Minibinder variants against the RNA polymerase sigma factor SigX

The target is the RNA polymerase sigma factor SigX from Ferrimicrobium.

Target sequence: MSQFGIEDFPEVLRQAQRGDEVAFRVLYRTYHPNLLRFLRSRLAVDAEDVASEVWVSVSKGLQKFTGDEVAFRAWIFATARRRTIDLYRRRAVRPQITVEMDVEDLSDTPASEQLEIDEAVAALVAGLTDEQAEIVLLRVLGGLSAKEVGTLVGKSEASVRVIQHRSLAKIAENLKDKA

Starting binder sequence: PSEKIREKVRAVIDALEANDEKAVDKALEDLKEEIKAEGKEELEDLKELVQLIKKLSFKNRDIFQFSLKEYLD

Predicted structure:
Amino acid sequence: MSQFGIEDFPEVLRQAQRGDEVAFRVLYRTYHPNLLRFLRSRLAVDAEDVASEVWVSVSKGLQKFTGDEVAFRAWIFATARRRTIDLYRRRAVRPQITVEMDVEDLSDTPASEQLEIDEAVAALVAGLTDEQAEIVLLRVLGGLSAKEVGTLVGKSEASVRVIQHRSLAKIAENLKDKA
Amino acid sequence: PSEKIREKVRAVIDALEANDEKAVDKALEDLKEEIKAEGKEELEDLKELVQLIKKLSFKNRDIFQFSLKEYLD
Repeated sequence: MSQFGIEDFPEVLRQAQRGDEVAFRVLYRTYHPNLLRFLRSRLAVDAEDVASEVWVSVSKGLQKFTGDEVAFRAWIFATARRRTIDLYRRRAVRPQITVEMDVEDLSDTPASEQLEIDEAVAALVAGLTDEQAEIVLLRVLGGLSAKEVGTLVGKSEASVRVIQHRSLAKIAENLKDKA
Repeated sequence: PSEKIREKVRAVIDALEANDEKAVDKALEDLKEEIKAEGKEELEDLKELVQLIKKLSFKNRDIFQFSLKEYLD
């Protein structure tokens, strides 16, 4: 099974909603790697703190969540986007104490491997505007539909598809120049 | 996309999930050849995606799993 999908998502979700910590850990391990990749591309230092805030928020809202796996990914990435905005607001006032999850750090990605992945994400979005990078990363890392991305960023589905196409073409052109 | 394209996209995804570098290389080459053989304009975005993935080191190729999965629908 892909690290982006769970073979029996409805059952895992139901178990996690009932408080099953093993099921919650499956959700965390499935979605956290790409969440962290997204946040590291958007934030210099605070990506892990924001990721923790996302998981705290998700755990609190989990019992009320309804939807399929795609909707669940959309919820995680929408929450991440919102928490990034809240972080900028907190920095403008003063540092805040970050609420940590009580769940053990379940990441199985070594620090050196994570750095290499971050460099690939940086290369993917190099030369893109902030808006283009966000759209590309939500589509690529989040697996959100063009419609869902459009809802999050305030653009039509068609506009998201055009921006993504132009951005990927630019990235491909840049890679040719290096050859 | 054609059933042949879907099968070869699935093979790339399966190889990525297996973390098998040689299988990923073979599956990407098979997909590239099928795209070329069909020569359809609607496959140009997939062609560009395959080229991009091939330029990445093996460790980073799974970044595009969701992009590939769109062609299985």

All structures and outcomes described here are computational predictions, and none has been tested in the laboratory.

1. The first mutation, F64G, removes the side chain of binder Phe64, which lies in helix 4 against target Leu124 and Val140. The variant is a poorer predicted binder, so the starting sequence remains the working design. The model cannot place it reliably on the target. Glycine probably gives up a hydrophobic anchor, and may also loosen the helix.

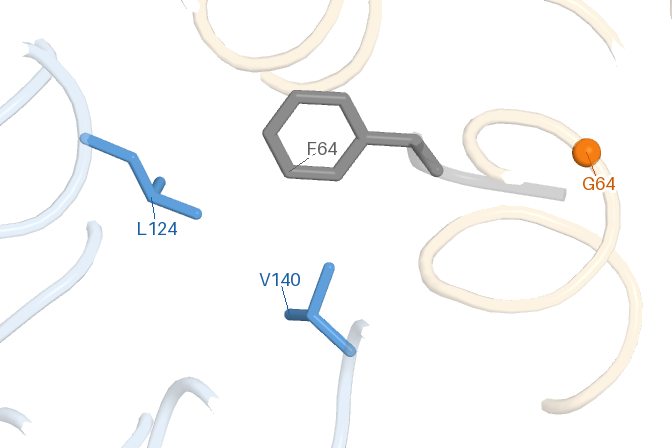
F64G laid onto the earlier pose, with the old side chain in gray, the new residue in orange, and target Leu124 and Val140 in blue. Dashes in these pictures mark polar contacts in a single prediction; the text counts only contacts that most of the models share.

2. K55V shortens binder Lys55, a helix 3 residue resting on target Leu175. The prediction is essentially unchanged, and lysine stays. Valine also reaches Leu175, which suggests that this contact needs only some hydrocarbon surface and does not depend on charge.

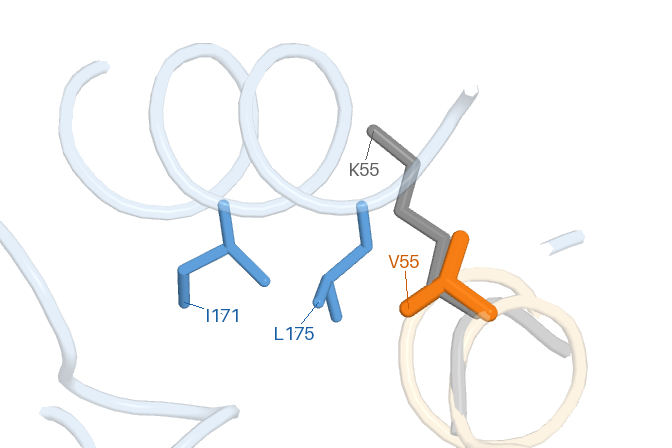
K55V beside target Ile171 and Leu175, with the old binder laid onto the new pose.

3. K32E reverses the charge of binder Lys32 in helix 2, which has no stable contact with the target. This design comes out ahead in the prediction and becomes the working design. Glu32 makes no stable contact either. Elsewhere, binder Lys69 meets target Gly5, and binder Glu70 loses its salt bridge to target Arg139. These shifts do not explain the gain.

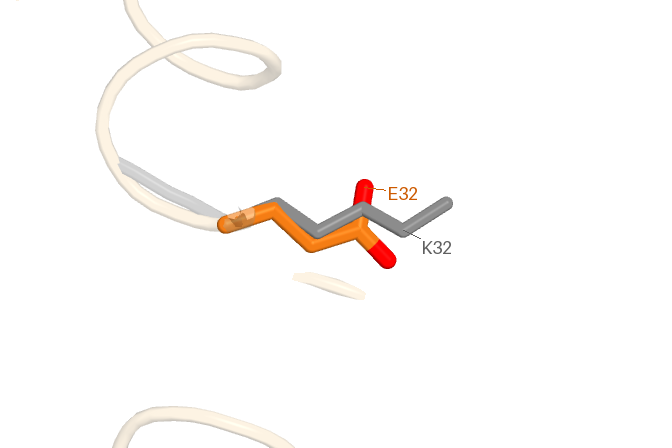
K32E, with the old binder laid onto the new pose and no target residue near enough to draw.

4. E48Y replaces binder Glu48 in helix 3, which hydrogen-bonds to target His165 and lies against both it and Leu168. The result is a better predicted binder, and the mutation is kept. Tyr48 covers target Leu168, Ala169 and Ala172, while binder Asp45 trades a salt bridge with target Arg161 for a hydrogen bond to His165. A ring probably suits this nonpolar helix face better than a carboxylate does.

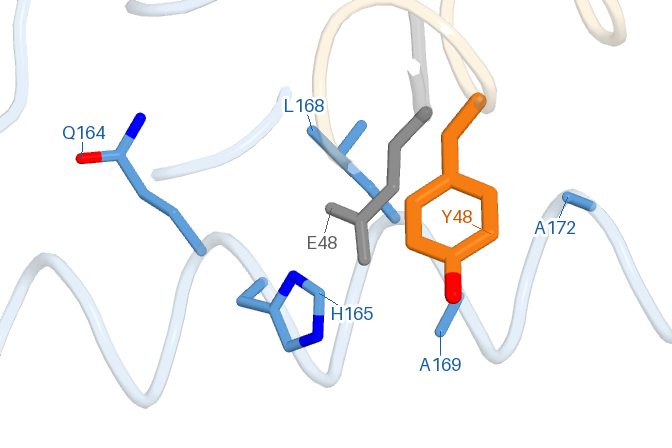
E48Y with target Gln164, His165, Leu168, Ala169 and Ala172.

5. N60D puts a negative charge on binder Asn60 in helix 4, which only grazes target Arg37 and Glu116. The variant is level with the working design in the prediction and is set aside. Asp60 sits against target Ala120 and forms no salt bridge, so the charge seems to find no useful partner.

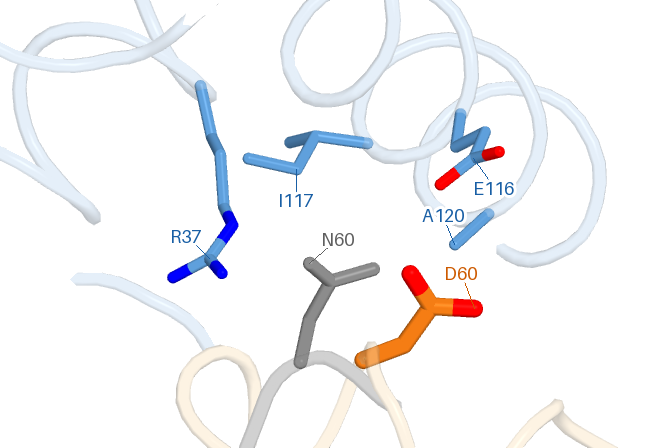
N60D among target Arg37, Glu116, Ile117 and Ala120.

6. Binder Lys69, in helix 4, forms a salt bridge with target Glu69 but lies near the like charge of target Arg73. The mutation K69R leaves predicted binding about the same and is not adopted. Arginine keeps both the attraction and the repulsion, which plausibly accounts for the tie.

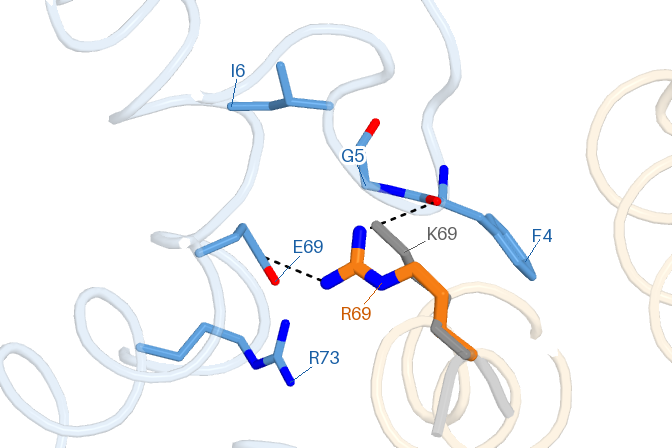
K69R near target Phe4, Glu69 and Arg73.

7. Y71D substitutes aspartate for binder Tyr71, a helix 4 residue with no persistent target contact. By the model, this design is far less likely to bind, and tyrosine is retained. Asp71 brushes target Arg139, and the salt bridges from binder Lys69 to target Glu69 and from binder Glu70 to Arg139 disappear. The latter was also lost in design 3 without evident harm, so the cause may lie deeper, perhaps in the ring's support of the binder's own fold.

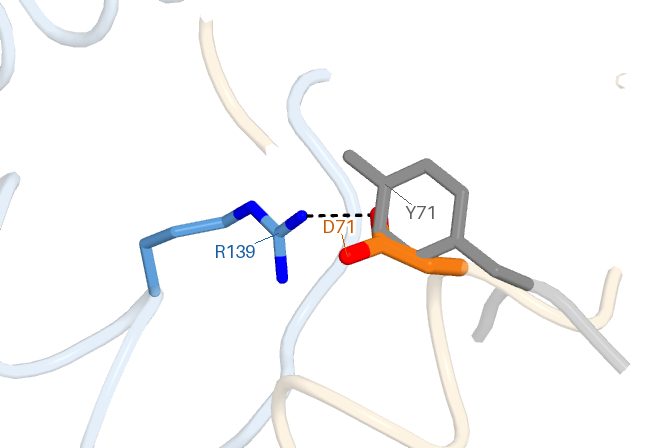
Y71D beside target Arg139.

8. L52I moves the branch point of binder Leu52, which projects from helix 3 toward target Leu124, Ile171 and Leu175. The variant comes out far ahead in the prediction and is the new working design. Ile52 keeps Ile171 and Leu175 but exchanges Leu124 for Ala172. As the two isomers are similarly hydrophobic, a closer fit to the target helix is the likely reason.

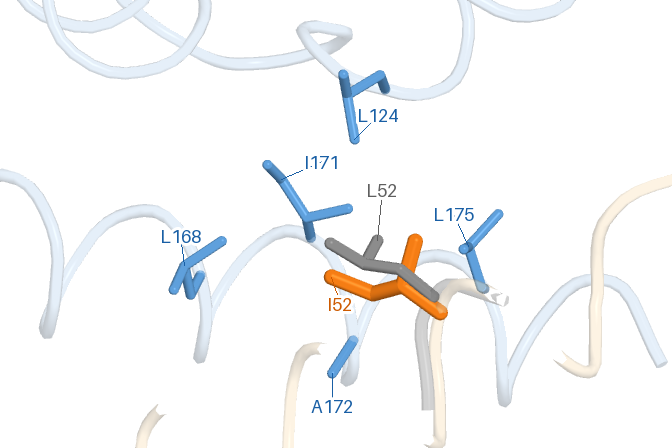
L52I with target Leu124, Leu168, Ile171, Ala172 and Leu175.

9. Y48Q places a polar amide where binder Tyr48 covers target Leu168, Ala169 and Ala172. This design falls behind in the prediction and is dropped. Gln48 still touches Leu168 and Ala169 but misses Ala172. Like the original glutamate, it is probably too polar for this patch.

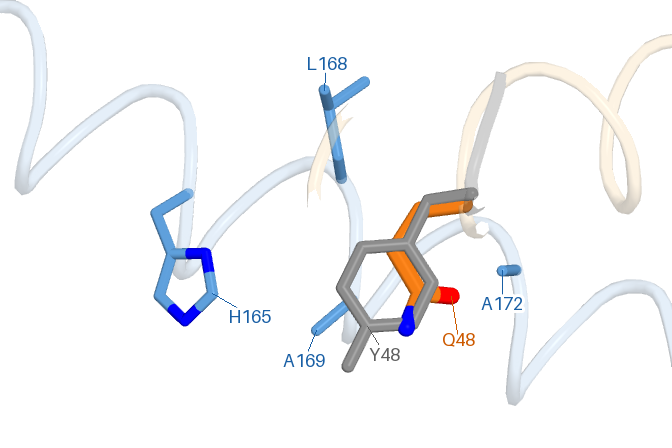
Y48Q against target His165, Leu168, Ala169 and Ala172.

10. F66Y adds a hydroxyl to binder Phe66 in helix 4, whose ring contacts target Thr30, Tyr31, Asn34, Arg73 and Gly142. The model finds binding about equally likely, so phenylalanine stays. Tyr66 keeps Arg73 and Gly142, and meets Leu141 and Gly143 in place of the others. The site appears to accept either ring.

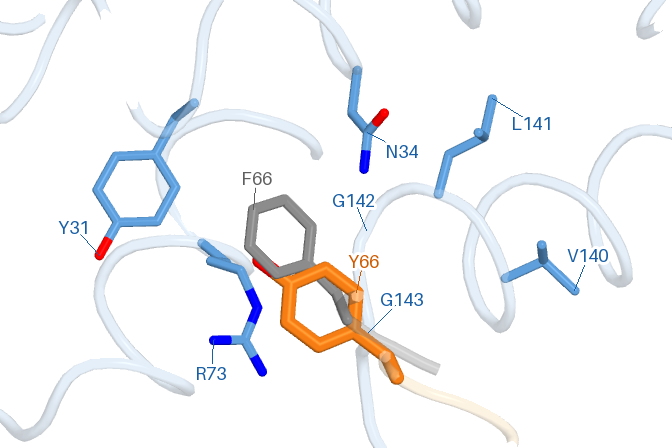
F66Y among target Tyr31, Asn34, Arg73 and Val140 through Gly143.

11. E17K reverses the charge of binder Glu17 in helix 1, which has no regular partner on the target. Predicted binding hardly moves, and the mutation is not kept. Lys17 does reach target Phe4 and forms a salt bridge with target Glu7. An exposed ion pair may add little because water already solvates both charges well.

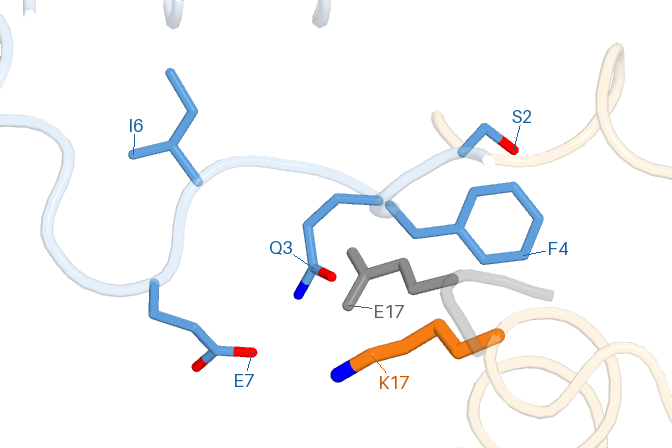
E17K near target Phe4, Ile6 and Glu7.

12. Y48F removes the hydroxyl from binder Tyr48, which lies over target Leu168, Ala169 and Ala172. The variant is a comparable predicted binder, and the working design stands. Phe48 holds the same contacts and adds target His165, suggesting that the hydroxyl is dispensable.

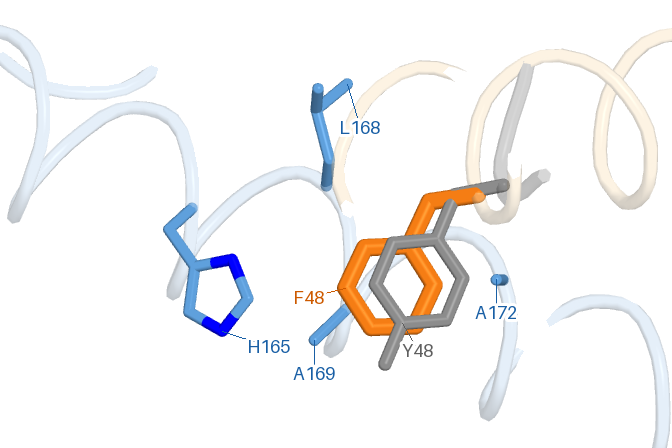
Y48F over target His165, Leu168, Ala169 and Ala172.

13. I63N replaces binder Ile63 in helix 4, which rests on target Arg37 and Leu141 and makes a backbone hydrogen bond to target Asn34. The prediction is much the same, and isoleucine is retained. Asn63 keeps Leu141 and hydrogen-bonds to Arg37, while binder Asp62 loses its salt bridge to that arginine. The gains and losses may roughly cancel.

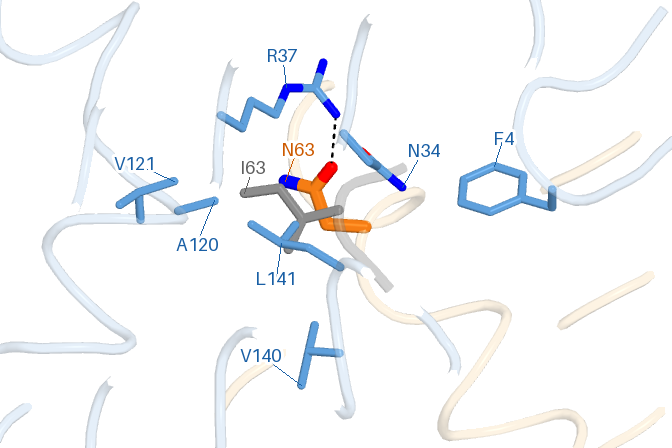
I63N with target Asn34, Arg37, Val140 and Leu141.

14. Y48M exchanges the ring of binder Tyr48, on target Leu168, Ala169 and Ala172, for a flexible nonpolar chain. The two designs come out about even in the prediction, and tyrosine stays. Met48 touches target His165, Leu168 and Ala169. It misses Ala172 just as glutamine does, so nonpolar character probably matters more here than that contact or aromaticity.

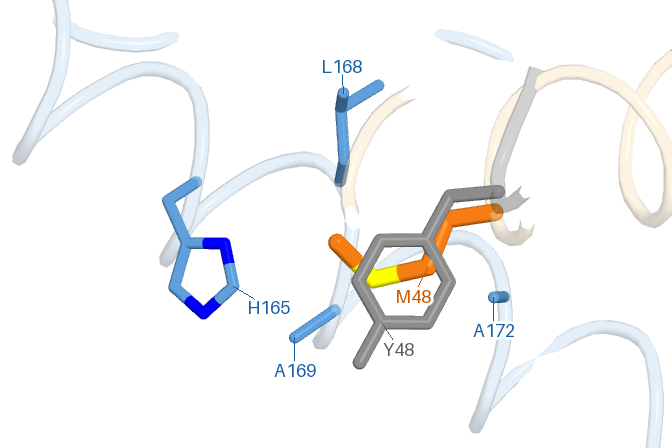
Y48M beside target His165, Leu168, Ala169 and Ala172.

15. L56F and D62H are made together. Binder Leu56, in a loop, has no lasting target contact, while binder Asp62, in helix 4, forms a salt bridge with target Arg37. The double mutant is more likely to bind, by the model, and becomes the working design. Phe56 reaches target Ala120, Leu124 and Leu175, and His62 lies against target Phe4 with the salt bridge gone. Added packing plausibly outweighs that loss, although neither mutation can be credited separately.

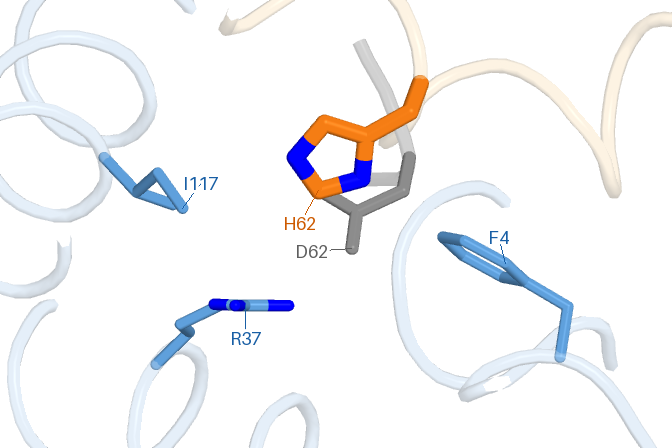
D62H with target Phe4, Arg37 and Ile117.

16. F56M and F66P replace two binder rings: Phe56, on target Ala120, Leu124 and Leu175, and Phe66, on target Phe4, Arg73 and Leu141 through Gly143. This design is a poorer predicted binder, and neither mutation is kept. Met56 loses Leu175, and Pro66 retains only Phe4. Reduced packing at either site could be responsible, as could distortion of helix 4 by proline, which lacks a backbone amide hydrogen.

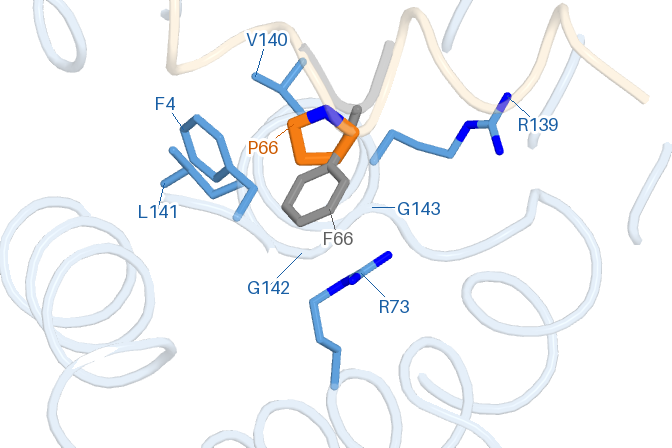
F66P among target Phe4, Arg73 and Arg139 through Gly143.

The best of the series is design 15, which carries K32E, E48Y, L52I, L56F and D62H. It is a far better predicted binder than the starting sequence, and its interface is modelled with confidence.

Final binder sequence: PSEKIREKVRAVIDALEANDEKAVDKALEDLEEEIKAEGKEELEDLKYLVQIIKKFSFKNRHIFQFSLKEYLD

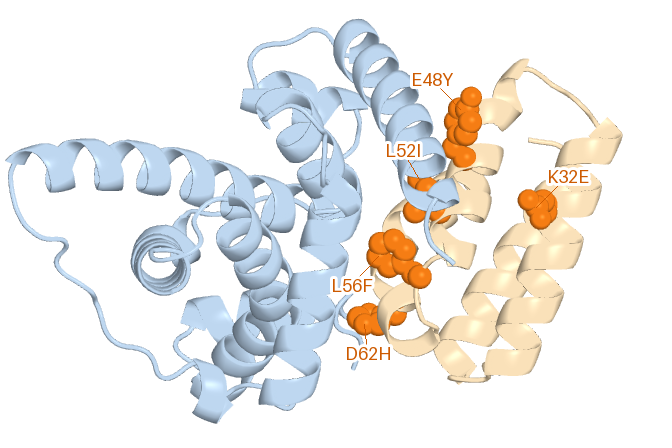
The final complex, with the target in pale blue, the binder in pale orange and side chains that differ from the start as orange spheres.

The predictions favor a binder that covers the nonpolar surface of the target helices bearing Ala120 and Leu124, and Leu168 through Leu175. Binder position 48 prefers a large, mostly nonpolar side chain, with tyrosine, phenylalanine and methionine doing similarly well. Position 52 strongly favors isoleucine over leucine, and Phe64 appears to anchor the binder on target Leu124 and Val140. Binder Phe56 and His62 are favored as a pair, and position 66 accepts phenylalanine or tyrosine beside target Arg73 and Gly142.

Around this core, binder Asp45 hydrogen-bonds to target His165, binder Lys59 pairs with target Glu116, and binder Glu70 pairs with target Arg139 and Arg161. The mutations tried at binder positions 17, 55, 60, 63 and 69 make little predicted difference, whereas Glu32 is favored without an evident contact. The model disfavors glutamate or glutamine at 48, glycine at 64, Met56 combined with Pro66, and especially aspartate in place of Tyr71, even though that tyrosine has no stable contact with the target.